The target was a transcriptional regulator LacI/GalR-like sensor domain-containing protein from unclassified Flavobacteriales.

Target sequence: MFKTGEIYITPDDRDLVQIVKNAKSKHLKIGNEIGIISYNDSTLKEVVDNGITTISTDFIKMGQTLANMILNRSKRLVENSCSLIIRNSL

Starting nanobody (VHH), numbered sequentially along the chain: QVQLQESGGGLVQPGGSLRLSCAASGDVSNLSVWGWYRQSPGKQRELVATIASSGIRVHVYSVKGRFTISRENAKNAWYLQMNSLKPEDTGVYYCHAEDSSRRDSWGQGTQVTVSS

Co-folded model of the target and the binder:
Amino acid sequence: MFKTGEIYITPDDRDLVQIVKNAKSKHLKIGNEIGIISYNDSTLKEVVDNGITTISTDFIKMGQTLANMILNRSKRLVENSCSLIIRNSL
Amino acid sequence: QVQLQESGGGLVQPGGSLRLSCAASGDVSNLSVWGWYRQSPGKQRELVATIASSGIRVHVYSVKGRFTISRENAKNAWYLQMNSLKPEDTGVYYCHAEDSSRRDSWGQGTQVTVSS
């Protein structure tokens, strides 16, 4: 369960690689001390680290619903063309 | 109905700082999500940061360590502190709020230009 600290959205996979590498170099526990949400799901994201939380929606809806979806703590939430798949990076 | 008003935009040199403010008025009691978006010429409007009533903050990775969203409960206001500004941060910044019924409101936008 993510408690406090910062959650970051990575719109592309280059940013995802960067944040994962940076977190490991700083010994930050992904999913505890830093939250990561990647844009668009893929099977690769199931296995990166211990699984990366993904959101699949347009950029406008992303911010509108993301905080509310995270507050609800659902493992999978699909509403209004938005899909949030919570894995261990959150 | 909720009305939002941005302030604090402007022209700044690379490496500089700006603080955007958004003030909400009207039926503000049910707001639960507050955010900032930006739109560069020729691109789609994109999320920059959002904060929930829980205090959880989400930022896009490209602003990590440079921008911070914050909220002032008593004033129905929220802010985007923007440090170490780069030319790619140039765009129109929109404040955003969502109520518990998932109705959203948008500001008119404030121009941020980062240029030497």

All structures and binding effects here were computed, not measured, and may be mistaken.

## Mutant 1: R57G/R102S

With R57G/R102S, the nanobody ranked below its parent, the starting design, in predicted binding. R57 in CDR2 had formed a salt bridge with target E6, and R102 in CDR3 another with target E79. The mutant could not be placed reliably on the target. Lost charge pairing or glycine's flexibility may have contributed.

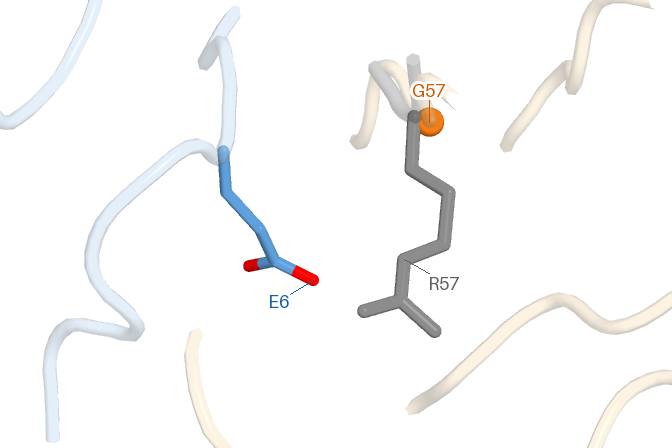
R57G beside target E6, with the old side chain gray, the new one orange and target residues blue. In every panel, a dashed line is a polar contact in that particular model; only those that persist from model to model count as bonds in the text.

## Mutant 2: T50Q

After T50Q, predicted affinity increased. T50 in CDR2 had only grazed target G63, whereas the longer glutamine packed against this helical glycine and hydrogen-bonded to its backbone. Glycine leaves the backbone accessible, which probably suited a polar side chain with enough reach. Binder I56 and R57 also gained contacts, while L47 and E98 lost some packing. This mutant became the parent.

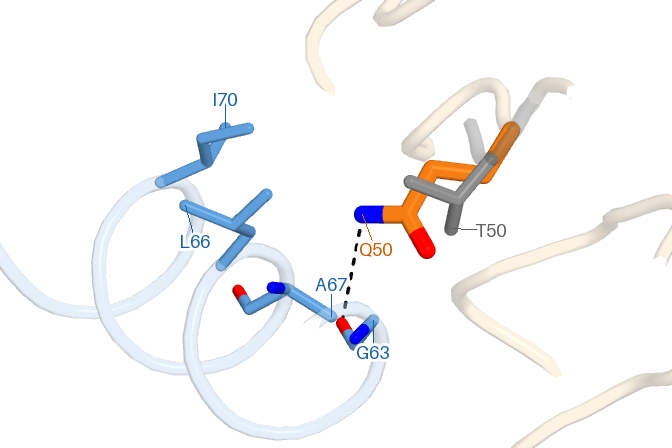
T50Q near target G63, L66, A67 and I70.

## Mutant 3: V33M

Consider V33M, which left modelled binding about the same. Valine and methionine at this CDR1 position both rested against target A67, so the extra length found no new partner. The edit was not kept.

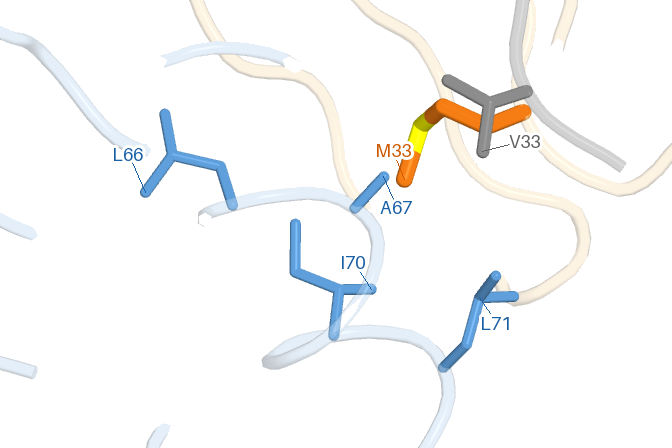
V33M near target L66, A67, I70 and L71.

## Mutant 4: R102F

Carrying R102F, the binder roughly matched the parent in predicted binding strength. R102 had only brushed target N68 in this parent. The phenylalanine ring packed against target N68 and R73, and binder S32 gained a hydrogen bond to that arginine. These additions brought no clear advantage, and the parent stayed.

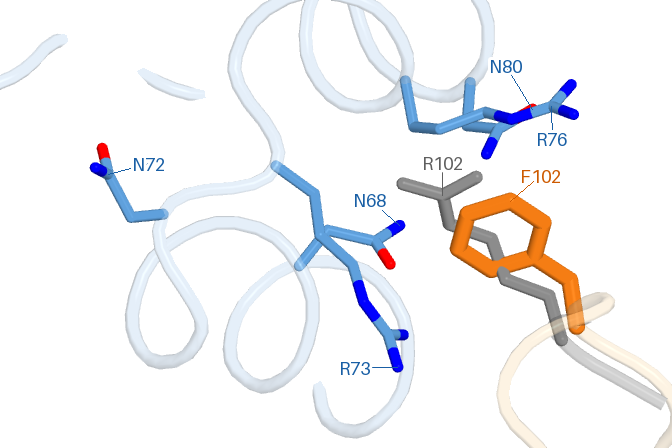
R102F near target N68, N72 and R73.

## Mutant 5: I56K/D104S

The computed effect of I56K/D104S on binding was a large reduction. I56 in CDR2 had nestled among target K3, T4, I7 and I70, while D104 in CDR3 had hydrogen-bonded to target Q64. No dependable model of the complex emerged. A charge in isoleucine's partly hydrophobic site was a plausible cause, but the shortening at 104 could also have mattered.

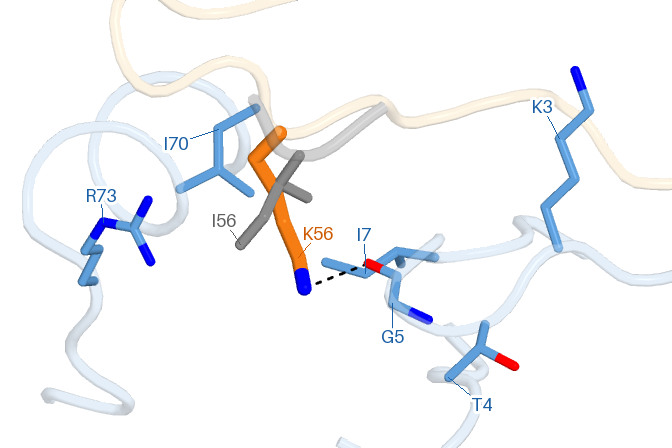
I56K among target K3, T4, I7 and I70.

## Mutant 6: H59F/E98D

With H59F/E98D, the design ranked above the parent as a predicted binder. In CDR2, F59 kept the backbone hydrogen bonds to target I7 and I9 and the packing against target Y8, but traded histidine's hydrogen bond to target E6 for packing.

In CDR3, E98 had scarcely reached target Q64 and A67. The shorter D98 formed a salt bridge with target R73, which also hydrogen-bonded to binder S32. Either edit could have supplied the gain, and both were carried forward.

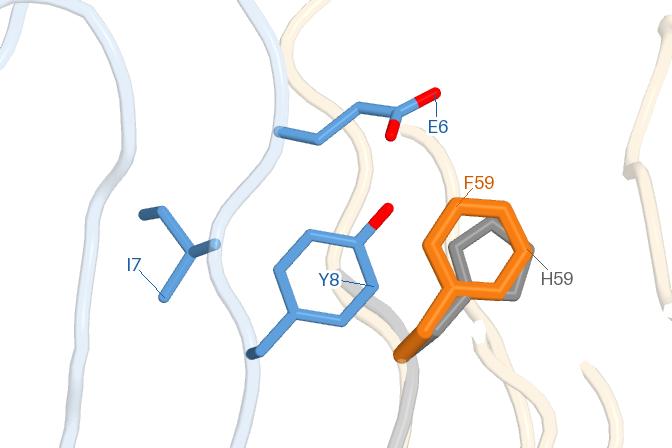
H59F beside target E6, I7 and Y8.

## Mutant 7: R57K/R102I

After R57K/R102I, expected affinity stayed put. K57 preserved the backbone hydrogen bonds to target G5 and I7 but lost arginine's packing and salt bridge with target E6. I102 had no stable partner, where R102 had lain against target L77. Those side-chain contacts therefore seemed dispensable, and the parent was retained.

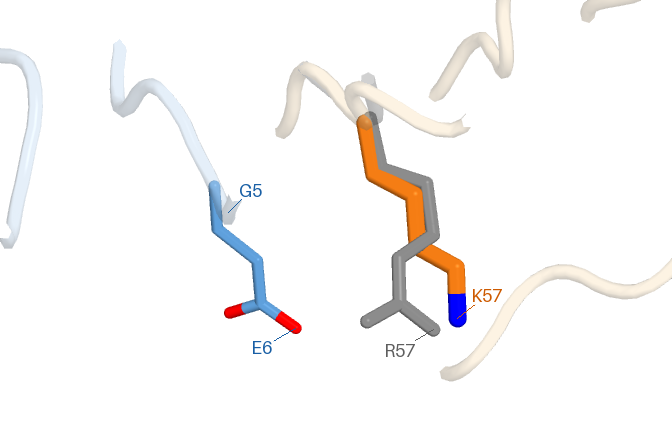
R57K beside target G5 and E6.

## Mutant 8: Q50T/S100T

Carrying Q50T/S100T, the binder formed a weaker modelled interaction than the parent. Returning to threonine removed Q50's packing and hydrogen bond at target G63. In CDR3, T100 lost serine's marginal contact with target R73, and binder S32 lost its bond to the same residue. Since T50Q alone had helped, its reversal was the likelier cause.

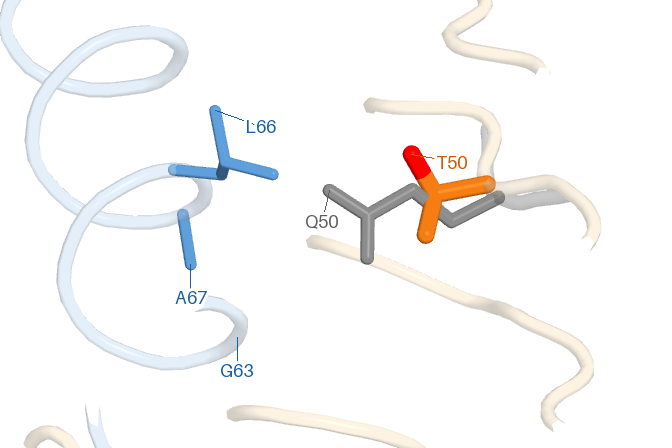
Q50T near target G63, L66 and A67.

## Mutant 9: Q50L/I56M

The effect of Q50L/I56M on predicted binding was a reduction. L50 packed against target L66, but its hydrocarbon side chain could not replace glutamine's hydrogen bond to target G63. M56 held on to target I7 and I70 while losing F2, K3 and T4, and binder R57 lost its backbone bond to target G5. Hydrophobicity alone apparently fell short at one or both positions.

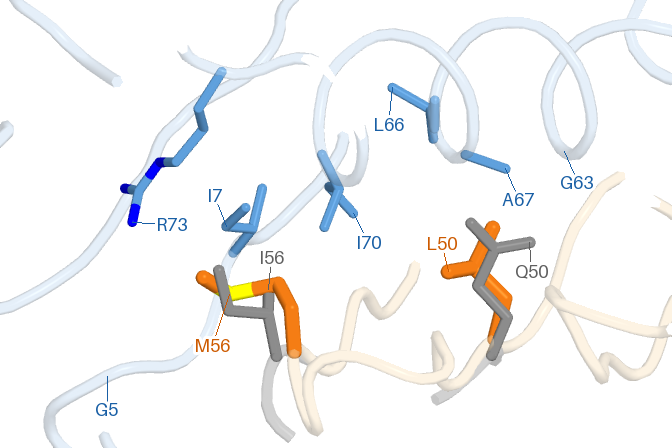
Q50L and I56M near target I7, G63, L66 and I70.

## Mutant 10: D99W

With D99W, the nanobody ranked alongside the parent in predicted binding. The backbone of D99 in CDR3 had hydrogen-bonded to target R73, whereas tryptophan made no lasting contact. Binder S32 and D98 also let go of that arginine, suggesting that bonds to it contributed little. The edit was not adopted.

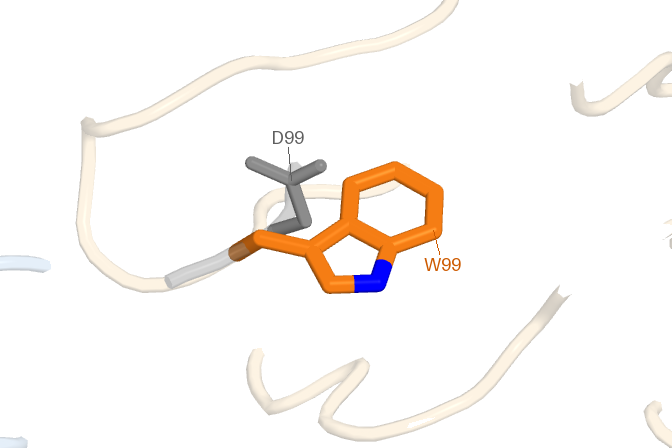
D99W, with no target residue close enough to be drawn.

## Mutant 11: R57Q/V58M

After R57Q/V58M, computed affinity decreased. Neutral Q57 kept its backbone bonds but lost the salt bridge to target E6. In CDR2, V58 had fitted against target I7 and I9; the longer methionine kept I7 but left I9 for target L66 and I70. Because mutant 7 had tolerated losing the bridge, a poorer fit at 58 seemed plausible, although losing the positive charge at 57 could not be excluded.

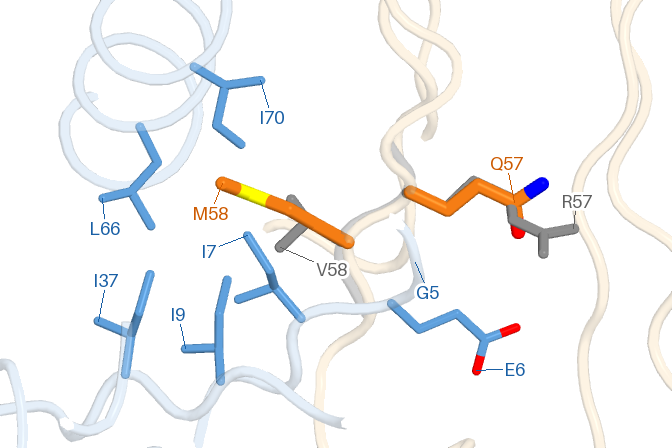
R57Q and V58M near target E6, I7, I9, L66 and I70.

## Mutant 12: I56S/F59E

Next came I56S/F59E, which severely hurt predicted binding. I56 had contacted target F2, K3, T4, I7 and I70, and F59 had lain against target E6 and Y8. The mutant's placement was too uncertain to assign contacts. Serine probably left a nonpolar site underfilled, while glutamate removed the ring and may have repelled target E6.

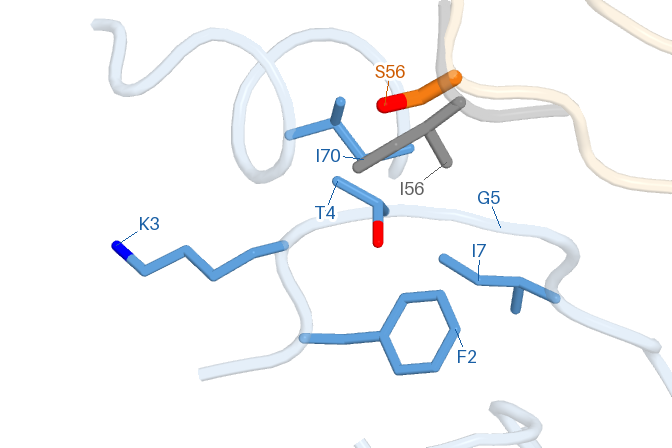
I56S laid onto the parent's pose, near target F2, K3, T4, I7 and I70.

## Mutant 13: S54P

Carrying S54P, the binder formed a stronger predicted interaction than the parent. S54 in CDR2 had only skimmed target I70 and L71, and proline made no consistent contact itself. However, the backbone of neighboring binder G55 gained hydrogen bonds to target T4 and G5. Proline restricts backbone geometry and may have shaped the loop for this pairing. Binder S32 and D98 lost their bonds to target R73, and binder A52 left target L71, yet this mutant became the parent.

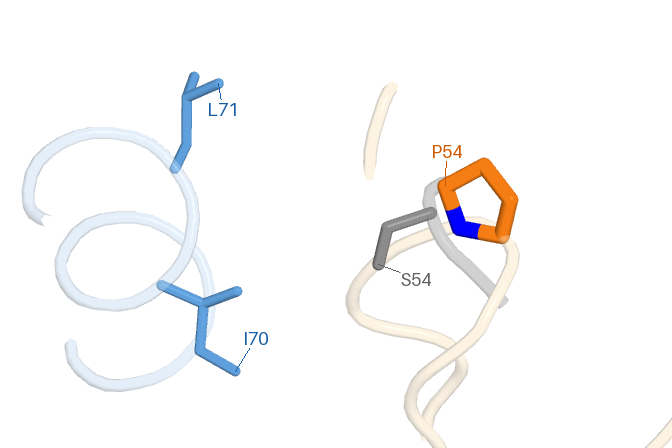
S54P near target I70 and L71.

## Mutant 14: V33M

Judged against this parent, the effect of V33M on modelled binding was an improvement. Valine had packed only against target A67, while methionine now reached target G63 as well. Elsewhere, the backbone of binder R102 gained a hydrogen bond to target Q64, binder D104 traded its bond there for packing, and binder R45 left target I60. The same edit had been neutral in mutant 3, so the intervening edits may have made its length useful. It was carried forward.

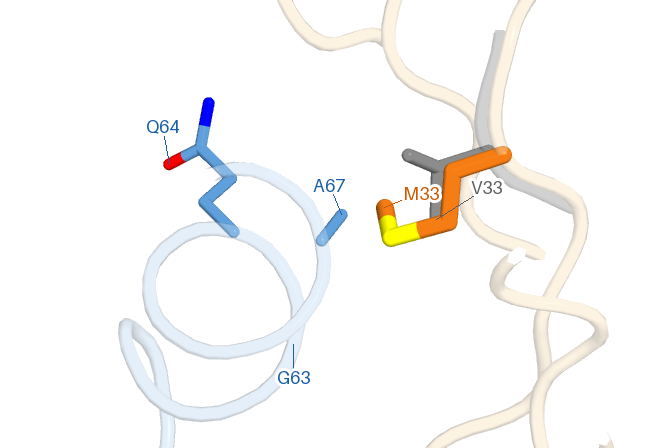
V33M near target G63, Q64 and A67.

## Mutant 15: I56S/F59N

With I56S/F59N, the design ranked far below the parent in predicted binding. I56 had packed against target K3, I7 and I70, and F59 against target E6 and Y8; the mutant yielded no trustworthy bound structure. Asparagine is uncharged, so lost nonpolar bulk explained this result and mutant 12 together better than repulsion did. Neither mutant separated the two positions.

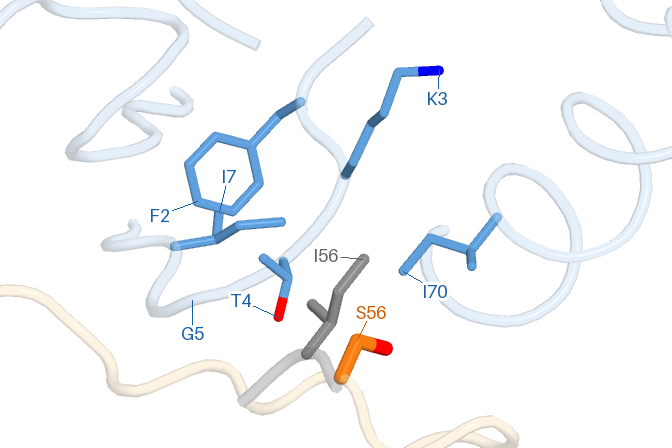
I56S superimposed on the parent's pose, near target K3, I7 and I70.

## Mutant 16: M33L/R102L

After M33L/R102L, predicted affinity fell. Branched L33 kept target A67 but touched target Q64 in place of G63. R102 had hydrogen-bonded to target Q64 through its backbone and to target N68 through its side chain, whereas L102 merely brushed them. Earlier parents had tolerated hydrophobic residues at 102, but they lacked these bonds, so either edit could have been responsible.

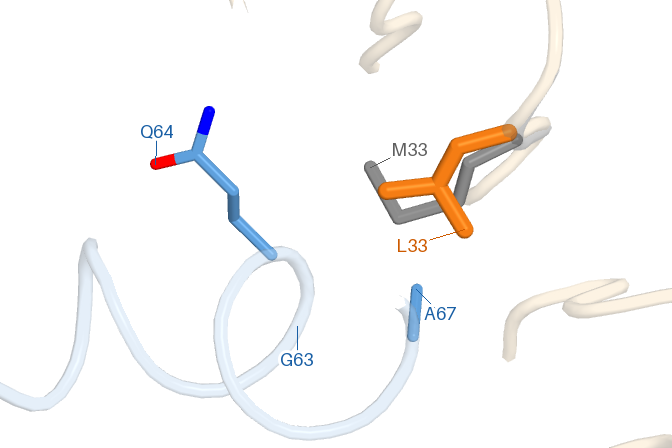
M33L near target G63, Q64 and A67.

## The final design

The best design was mutant 14, carrying V33M/T50Q/S54P/H59F/E98D. It ranked far above the start in predicted binding, and its interface was modelled with confidence.

Final sequence: QVQLQESGGGLVQPGGSLRLSCAASGDVSNLSMWGWYRQSPGKQRELVAQIASPGIRVFVYSVKGRFTISRENAKNAWYLQMNSLKPEDTGVYYCHADDSSRRDSWGQGTQVTVSS

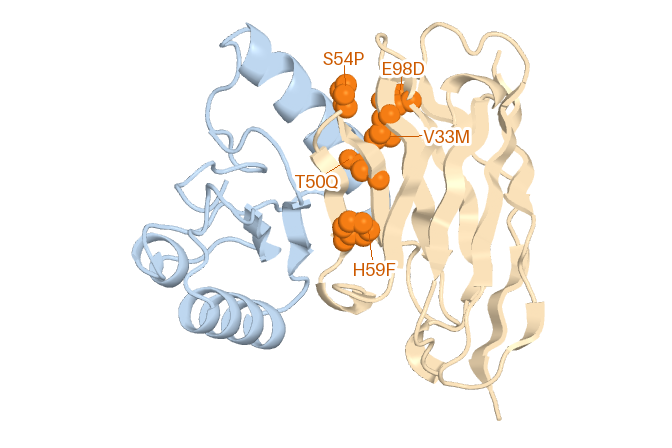
The final complex, with the target pale blue, the binder pale orange and side chains that differ from the start as orange spheres.

The predictions favored a binder whose backbone at G55, R57, F59 and Y61 paired with target G5, I7 and I9. Along this stretch they preferred proline at 54, branched hydrophobic I56 and V58, and an aromatic ring at 59. The unedited binder Y61 also packed against target T10, D15, Q18 and I19.

Against the target helix around G63 and A67, they favored a hydrogen-bonding glutamine at binder position 50 and, in the later background, methionine at 33. Framework Y37 and W106, never varied, covered target I60, while binder D98, R102 and D104 offered polar partners around target Q64 and N68.

The changes to avoid, all inferred from paired edits, were charged or small polar residues at 56, loss of the ring at 59, loss of glutamine at 50 and possibly a longer side chain at 58. Extra contacts with target R73 brought no consistent predicted benefit.